Client: The target is mobile mystery protein A from Longimicrobium sp.: MLKTNLMTSLAGQQTERRFSALREQAGLLATPKGGWIRLLRTSLGMRQQDLGARLGITAQAAGQLEQREMDEAVTLKALRQAADALGADLHYVLVPRQPLVATVEDRISRAARHLARQVDHTMRLENQATGDAASQMRIRHIEEQLRLTPSLVWTLPDDL

The starting minibinder is: NEKELQKVIKKILKASSRISKIKRKIKKSDSKREKRRYKRELKRAKRRYKRLLKEYVKVEEALQ

The two are predicted to dock like this:
Amino acid sequence: MLKTNLMTSLAGQQTERRFSALREQAGLLATPKGGWIRLLRTSLGMRQQDLGARLGITAQAAGQLEQREMDEAVTLKALRQAADALGADLHYVLVPRQPLVATVEDRISRAARHLARQVDHTMRLENQATGDAASQMRIRHIEEQLRLTPSLVWTLPDDL
Amino acid sequence: NEKELQKVIKKILKASSRISKIKRKIKKSDSKREKRRYKRELKRAKRRYKRLLKEYVKVEEALQ
């Protein structure tokens, strides 16, 4: 659950800076054609049988491991074992496509506008006056309340 | 107070989610008897949603 302190805290700012740096380097994180295992193996001059010997498997099984990586059907454990056999460490990351604050604020804004429209409609059906200024103030007020408990906006469908 | 507004917002969001869930159940149901039951549930859920919107207006006015 994201708390409001993510948006203003030192730890939250460091988290955003880490993800920003990773996004800037995203091209380097892309899996190469043929996968990382094959890239490392061939760069070291190893045949599949050499990798297989180091893993305790056949050359054919080593080739299947490389194929499973390309098919995204390999486990993190299998990748780590292959990395160890190749003298490498496995690191993985989940990189948000946009800043986390922006993602949360976008959902808050959509939820607040949706709710404000429902309130405005309800007031009109009861012959109560509404105006653009009142509607905008209502949106901002709801946004403020949602920022205090951001988890509430995740109860809504994505297509609001 | 502002905690009252927060509680009403939470109730409205949950009621909206419940309405969406009931609509999906009606769409997926193969039974005429089940569809009638879900349609009655939907009607009740919509009435609750409208009452909560009115509650929001009252709580909002009290904060002014």
């Amino acid at each position: 659950m994201l708390k409001t302190n993510l948006m203003t805290s030192l730890a939250g700012q460091q988290t955003e800076r880490r993800f920003s740096a990773l996004r800037e380097q995203a091209g380097l994180l892309a899996t190469p054609k043929g996968g990382w295992i094959r890239l490392l193996r061939t760069s070291l001059g190893m045949r599949q049988q050499d990798l297989g010997a180091r893993l305790g498997i056949t050359a054919q099984a080593a080739g299947q491991l490389e194929q499973r990586e390309m098919d995204e059907a390999v486990t993190l454990k299998a990748l780590r074992q292959a990395a160890d056999a190749l003298g490498a460490d496995l690191h993985y990351v989940l990189v948000p496509r946009q800043p986390l604050v922006a993602t949360v604020e976008d959902r808050i804004s959509r939820a607040a506008r949706h709710l404000a429209r429902q309130v405005d409609h309800t007031m009109r059906l009861e012959n109560q006056a509404t105006g653009d200024a009142a509607s905008q103030m209502r949106i901002r007020h709801i946004e403020e309340q949602l920022r205090l408990t951001p988890s509430l906006v995740w109860t809504l469908p994505d297509d609001l | 107070n502002e905690k009252e507004l927060q509680k009403v917002i939470k109730k409205i969001l949950k009621a909206s989610s419940r309405i969406s869930k009931i609509k999906r159940k009606i769409k997926k149901s193969d039974s005429k008897r089940e569809k009638r039951r879900y349609k009655r549930e939907l009607k009740r859920a919509k009435r609750r949603y409208k009452r909560l919107l009115k509650e929001y207006v009252k709580v909002e006015e009290a904060l002014q």

Consultant: All the structures and effects here are computed predictions of the binding interface, not measurements.

Client: Is Leu13Ile+Ser29Ala predicted to bind better, worse or the same as the starting design?

Consultant: Better. In the binder's first helix, Ile13 rests on the target's Leu152 and Leu156, as leucine does, while the binder's Ser17 gains a hydrogen bond to the backbone of the target's Thr155. Loop position 29 has no lasting contact either way. Isoleucine may seat the helix better, though neither swap is tested alone. This mutant becomes the reference, the design that further swaps build on.

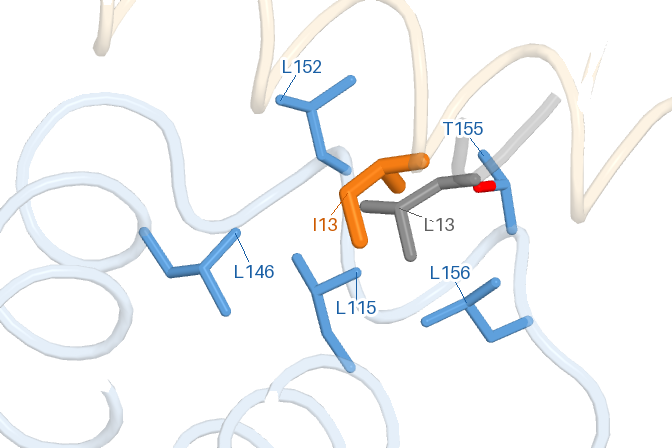
Leu13Ile near Leu152, Thr155 and Leu156, with the old side chain gray, the new one orange and target residues blue. Only one of the repeated predictions is pictured each time, with dashes for its possible hydrogen bonds; only those that persist from model to model count as bonds in the text.

Client: What affinity change is expected for Glu2Lys+Lys10Arg+Ile12Arg?

Consultant: A decrease, so the reference stands. Both arginines add hydrogen bonds to the target (whose contact residues are all numbered above 100): Arg10 to Thr149, and Arg12 to Gln118 and the Leu115 backbone. But Lys2 lacks glutamate's hydrogen bond to His141, and the salt bridge from Lys54 to Glu126 disappears. The new bonds apparently don't repay the losses.

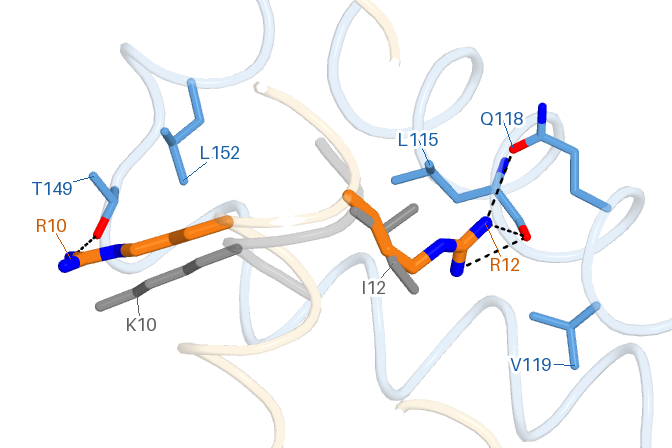
Ile12Arg and Lys10Arg with the target's Leu115, Gln118, Thr149 and Leu152.

Client: Does Leu5Thr+Lys10Met damage the predicted interface?

Consultant: Yes, binding likely suffers, and both swaps are dropped. Met10 reaches Gln145 and Thr149 as well as Leu152, but the shorter, polar Thr5 gives up leucine's contact with His141. Ile12, Ile13 and Tyr56 each lose a hydrophobic partner too, which may outweigh methionine's gains.

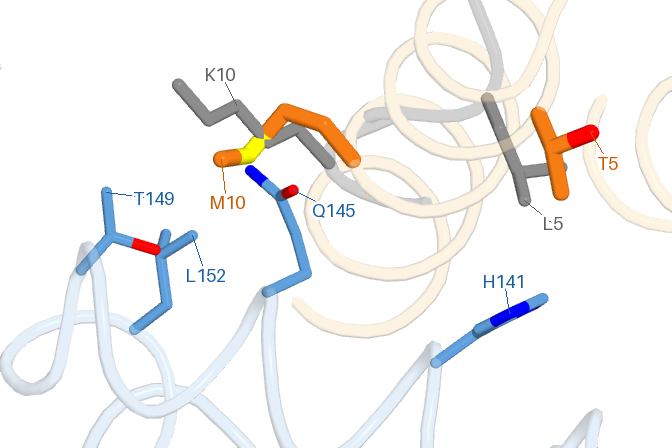
Lys10Met and Leu5Thr with the target's His141, Gln145, Thr149 and Leu152.

Client: How does Leu53Lys+Glu60Asp+Glu61Gly compare with the reference in predicted binding?

Consultant: Worse, so we set it aside. All three sit in the binder's second helix. Lys53 still lies against Gln118 and Thr122, but brings a charge to leucine's spot. Asp60 keeps the salt bridge to Arg138 without glutamate's packing, and Gly61 loses a hydrogen bond to Gln128. Any of these could contribute.

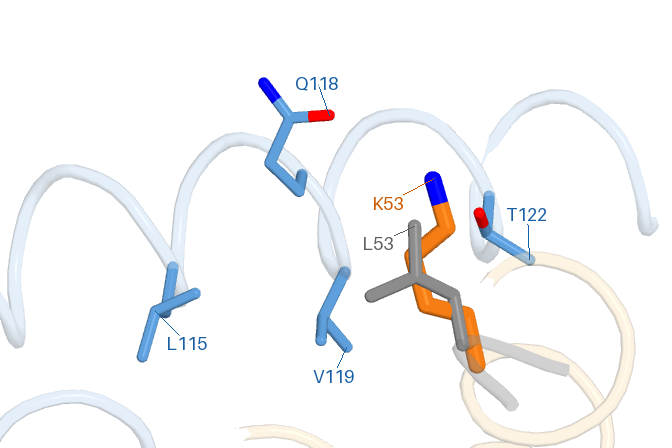
Leu53Lys with the target's Gln118, Val119 and Thr122.

Client: What should Ser16Ala+Tyr56Leu do to the computed affinity?

Consultant: Nothing to speak of, and the reference stays. Ala16, like serine, only grazes the target. Leu56 keeps tyrosine's contact with Arg138 but not those with Val119 and Ile142. Meanwhile Tyr49 settles against Leu115 and Gln118, perhaps compensating.

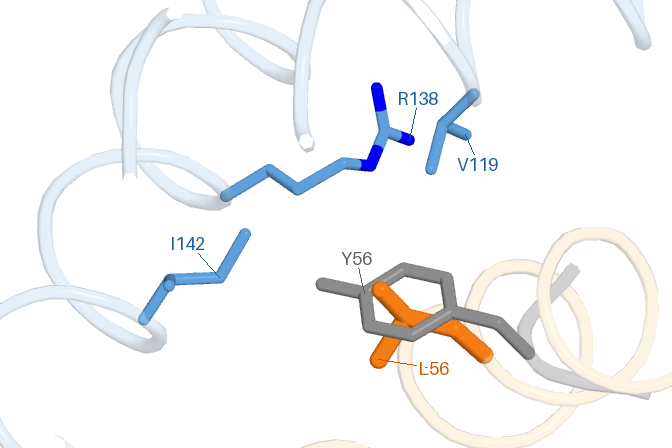
Tyr56Leu with the target's Val119, Arg138 and Ile142.

Client: Would Ile9Trp+Ser17Thr be expected to harm the interface?

Consultant: Yes, binding likely suffers badly, so neither is kept. Ile9 nestles against Leu115, Ile142 and Gln145. Tryptophan leaves Leu115 and extends to Val119 and Arg138, both partners of Tyr56, which loses Ile142. That suggests crowding. Thr17 still hydrogen-bonds to Thr155, but no longer through the target's backbone, and may share the blame.

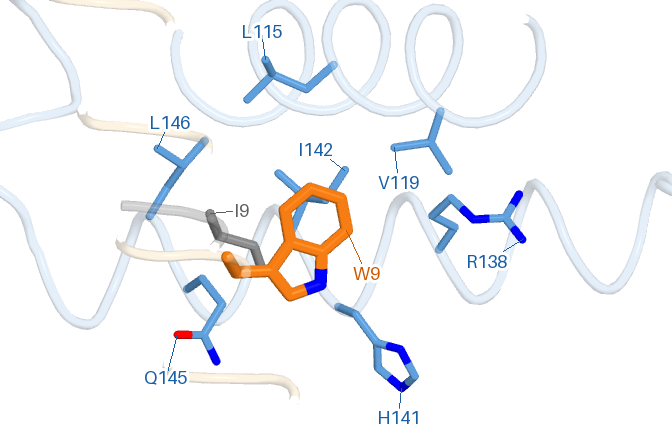
Ile9Trp amid the target's Leu115, Val119, Arg138, Ile142 and Gln145.

Client: Is Ser20Ala+Glu61Pro better, worse or the same in the predictions?

Consultant: Worse, and it is discarded. Ala20 sits against Pro157 in a target loop, which serine only brushes. Pro61, however, gives up the hydrogen bond to Gln128, and proline tends to disrupt helices, making it the likelier culprit.

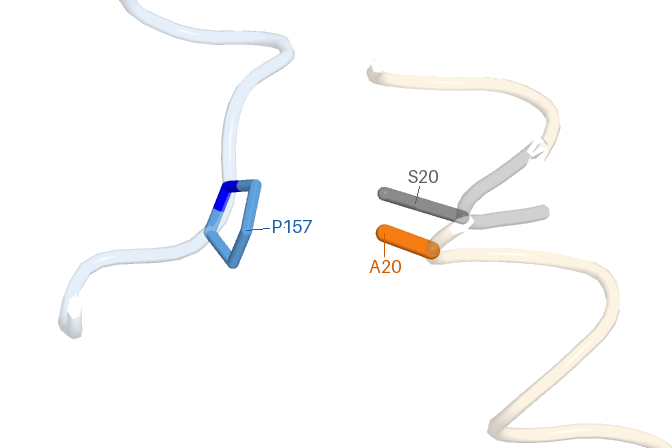
Ser20Ala beside the target's Pro157.

Client: What is the expected affinity change for Lys10Glu+Ser16Leu?

Consultant: An increase, making this the new reference. Leu16 packs against Leu156, which serine hardly reaches, so added hydrophobic contact is a plausible cause. Glu10 lies on Leu152 just as lysine does, and the contacts don't reveal whether reversing the charge helps.

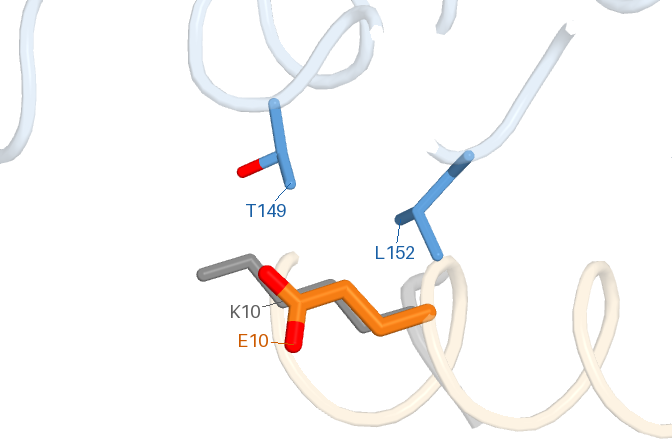
Lys10Glu with the target's Thr149 and Leu152.

Client: Does Tyr49Arg+Tyr56Arg weaken the modelled interface?

Consultant: Yes, binding likely suffers, so the tyrosines stay. Position 49 is marginal with either side chain. Arg56 keeps Val119 and hydrogen-bonds to Gln145, but abandons Arg138 and Ile142. A positive charge probably suits neither the target's arginine nor the hydrophobic surface beside it.

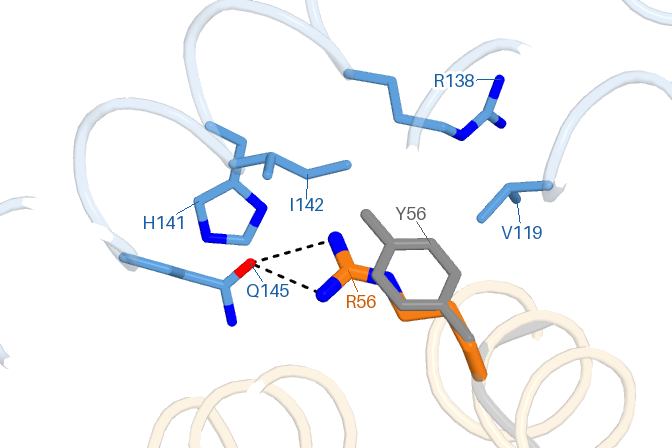
Tyr56Arg with the target's Val119, Arg138, Ile142 and Gln145.

Client: Where does Lys28Asn+Lys54Arg fall against the reference for predicted binding?

Consultant: About the same, so it isn't adopted. Position 28 makes no steady contact with either residue. Arg54 forms a salt bridge with Glu126, which the reference's lysine only skims. That exposed charges gain little by pairing is one possible explanation.

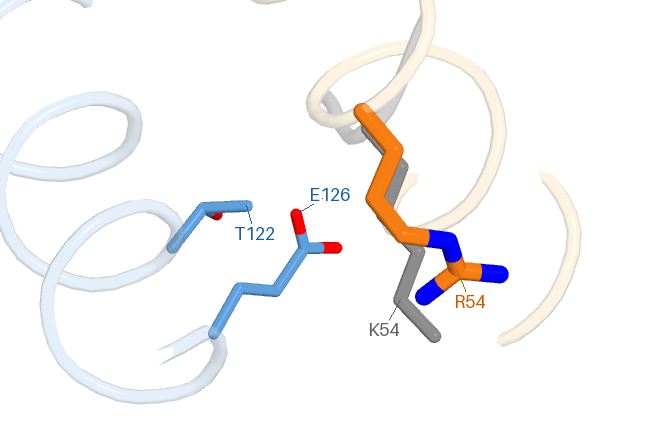
Lys54Arg with the target's Thr122 and Glu126.

Client: And the expected change in affinity for Glu10Trp+Ser17Pro?

Consultant: A large decrease, and the reference holds. Trp10 finds no partner beyond Leu152 for all its bulk. Pro17 still touches Thr155 but loses serine's hydrogen bond, and Ser20 slips off Pro157. A proline within the first helix may well distort this stretch.

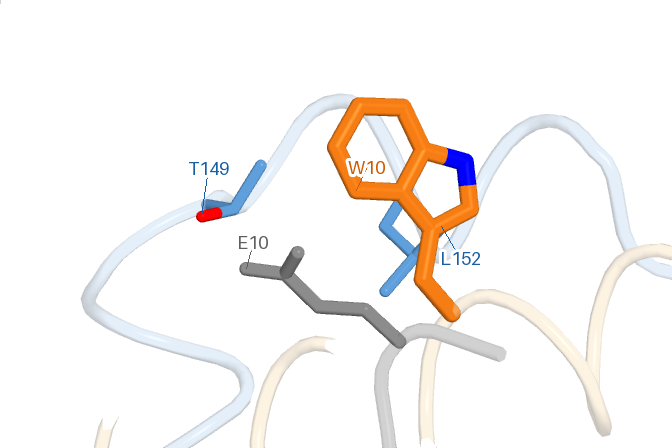
Glu10Trp with the target's Thr149 and Leu152.

Client: Is Ser17Leu+Glu61Lys predicted to hurt the interface?

Consultant: Yes, binding likely suffers, and we leave both behind. Lys61 preserves the hydrogen bond to Gln128. Leu17 touches Thr155 but has no hydroxyl to bond with its backbone, while Lys14 loses Leu152 and Ser20 loses Pro157. All three replacements of Ser17 so far lose that bond, which suggests it matters, though each comes with another swap.

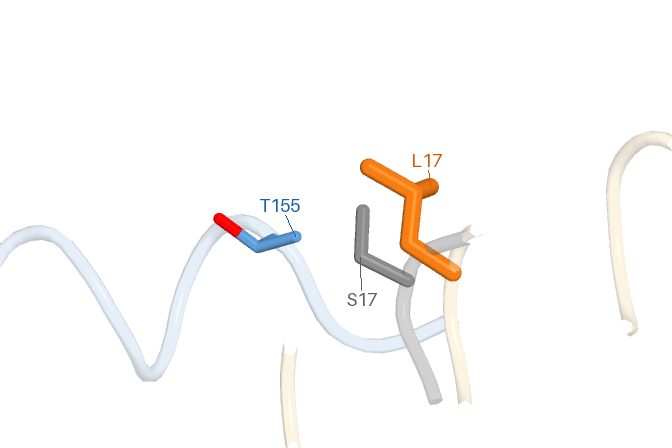
Ser17Leu beside the target's Thr155.

Client: Does Ile9Val+Ser20Phe+Tyr56Leu come out better, worse or the same for modelled binding?

Consultant: Better, and it takes over as the reference. Val9 keeps Ile142 and Gln145 and adds Leu146. Phe20 extends serine's contact with Pro157 to Leu160, covering more hydrophobic loop surface. Leu56 holds Arg138 and Ile142 while releasing Val119, and Tyr49 gains Leu115 and Gln118. The credit can't be divided, although Tyr56Leu brings no gain in its earlier pairing. Glu61 loses its bond to Gln128, so that bond seems dispensable.

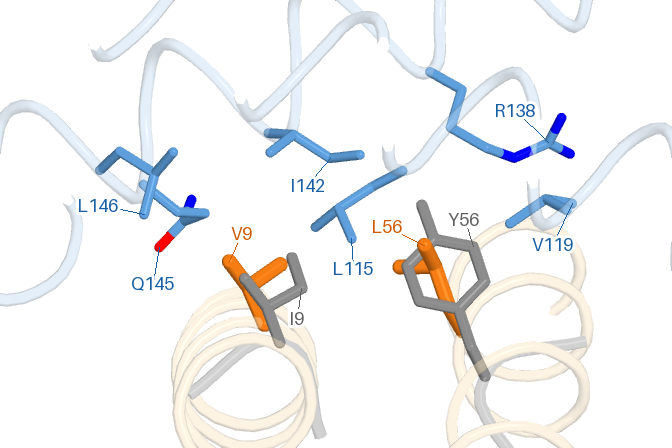
Ile9Val and Tyr56Leu with the target's Val119, Arg138, Ile142, Gln145 and Leu146.

Client: Which way is affinity expected to move with Gln6Ser+Ile13Leu+Glu60Gln?

Consultant: Down, so the reference is unchanged. Position 6 stays peripheral. Leu13 keeps Leu146, Leu152 and Leu156 but misses Leu115, which isoleucine reaches in this reference. Gln60 hydrogen-bonds to Arg138 and His141 but, being neutral, forfeits the salt bridge. Either loss could matter.

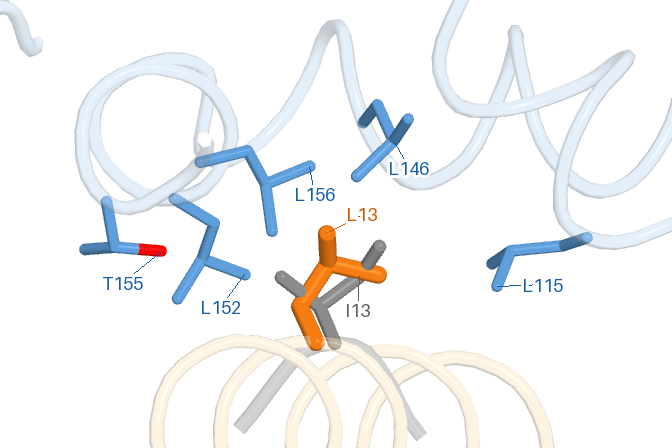
Ile13Leu among the target's Leu115, Leu146, Leu152 and Leu156.

Client: Do the predictions show Lys3Tyr+Lys50Leu damaging the interface?

Consultant: No, binding likely holds, but without a gain the reference stays. Position 3 remains out of contact, and Leu50 only brushes Thr122, as lysine does. Hydrophobic side chains presumably offer little where they can hardly reach the target.

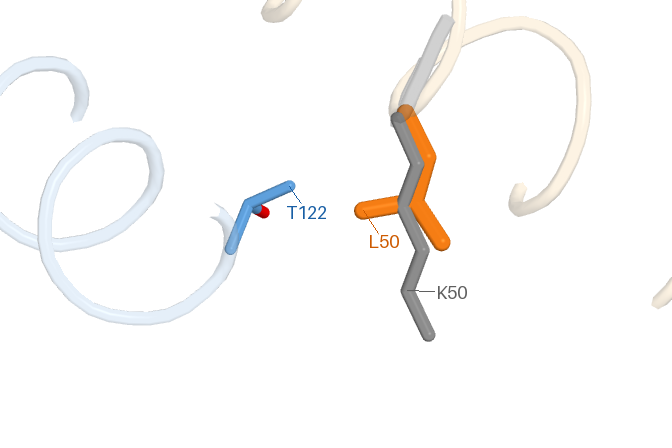
Lys50Leu near the target's Thr122.

Client: Is predicted binding better, worse or the same with Gln6Phe+Leu56Thr?

Consultant: Far worse, so both are dropped. Phe6 packs against Gln145, Leu148 and Thr149, which glutamine only grazes. But Thr56 trades Arg138 and Ile142 for Val119 alone, and Lys54 comes away from Thr122 and Glu126. Threonine may be too short and polar here, though phenylalanine could also contribute.

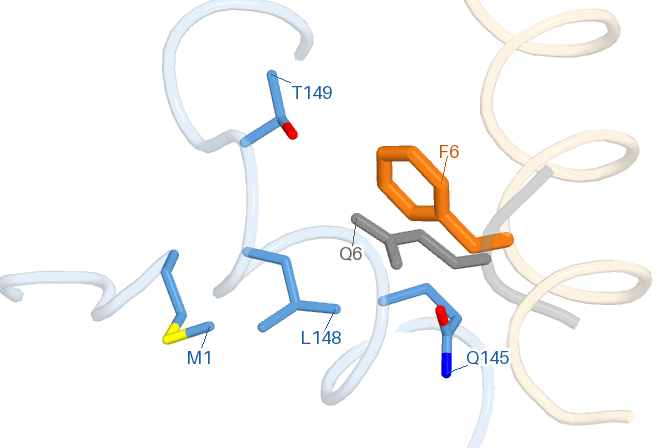
Gln6Phe with the target's Gln145, Leu148 and Thr149.

Client: What affinity change is predicted for Leu5Ile+Leu53Gly?

Consultant: A large decrease, and the reference stands. Ile5 keeps His141 but loses Gln145. Leu53 rests on Gln118 and Val119, whereas glycine scarcely touches Val119, and Tyr49 also loses Leu115. Removing that side chain probably leaves a gap and loosens the second helix.

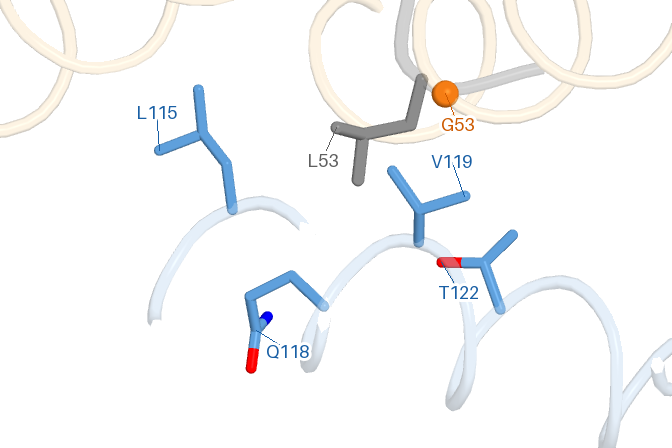
Leu53Gly with the target's Leu115, Gln118, Val119 and Thr122.

Client: Would Glu2Asp+Phe20Tyr impair the computed interface?

Consultant: No, binding likely holds at about the same level, and we keep the reference. Either acid at position 2 merely skims Gln145. Tyr20 covers Pro157 and Leu160 as phenylalanine does, suggesting that the ring does the work and the hydroxyl adds little.

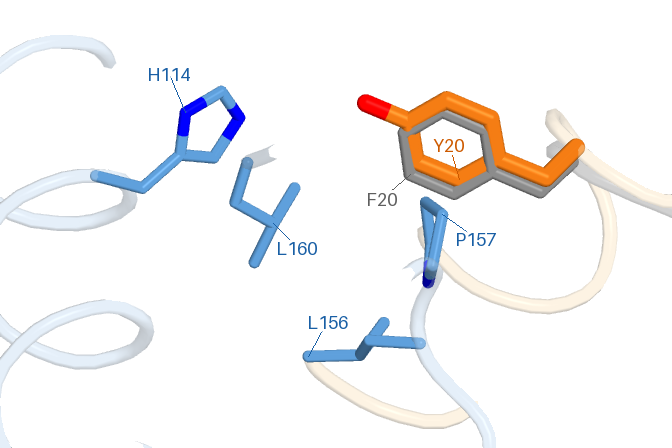
Phe20Tyr with the target's Pro157 and Leu160.

Client: Which design is best overall?

Consultant: The one carrying Ile9Val+Lys10Glu+Leu13Ile+Ser16Leu+Ser20Phe+Ser29Ala+Tyr56Leu. It is predicted to bind far better than the start, with a confidently modelled interface.

Its sequence is: NEKELQKVVEKIIKALSRIFKIKRKIKKADSKREKRRYKRELKRAKRRYKRLLKELVKVEEALQ

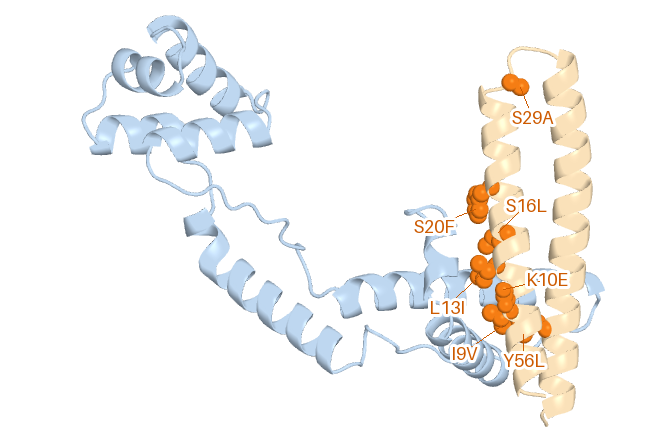
The final complex, with the target pale blue, the binder pale orange and side chains that differ from the start as orange spheres.

Client: So what does this target want from a binder?

Consultant: The predictions favor a hydrophobic face along the binder's first helix: Leu5 on His141 and Gln145, a compact Val9 on Ile142 and Leu146, Ile12 on Leu115, and Ile13 among Leu115, Leu146, Leu152 and Leu156. Toward the target's loop, they favor Leu16 on Leu156, a small Ser17 bonding to the Thr155 backbone, and an aromatic ring at 20 over Pro157 and Leu160.

On the second helix, they favor Tyr49 against Leu115 and Gln118, Leu53 on Gln118 and Val119, leucine or tyrosine at 56 against Arg138 and Ile142, and Val57 on Met123. Glu60 pairs with Arg138, and either lysine or arginine at 54 serves opposite Glu126.

Since the swaps come in groups, the warnings are inferences: avoid tryptophan at 9 or 10, replacements for Ser17, proline or glycine in the helices, and charged or small polar residues at 5, 12, 53 and 56. Extra hydrogen bonds don't appear to make up for lost packing.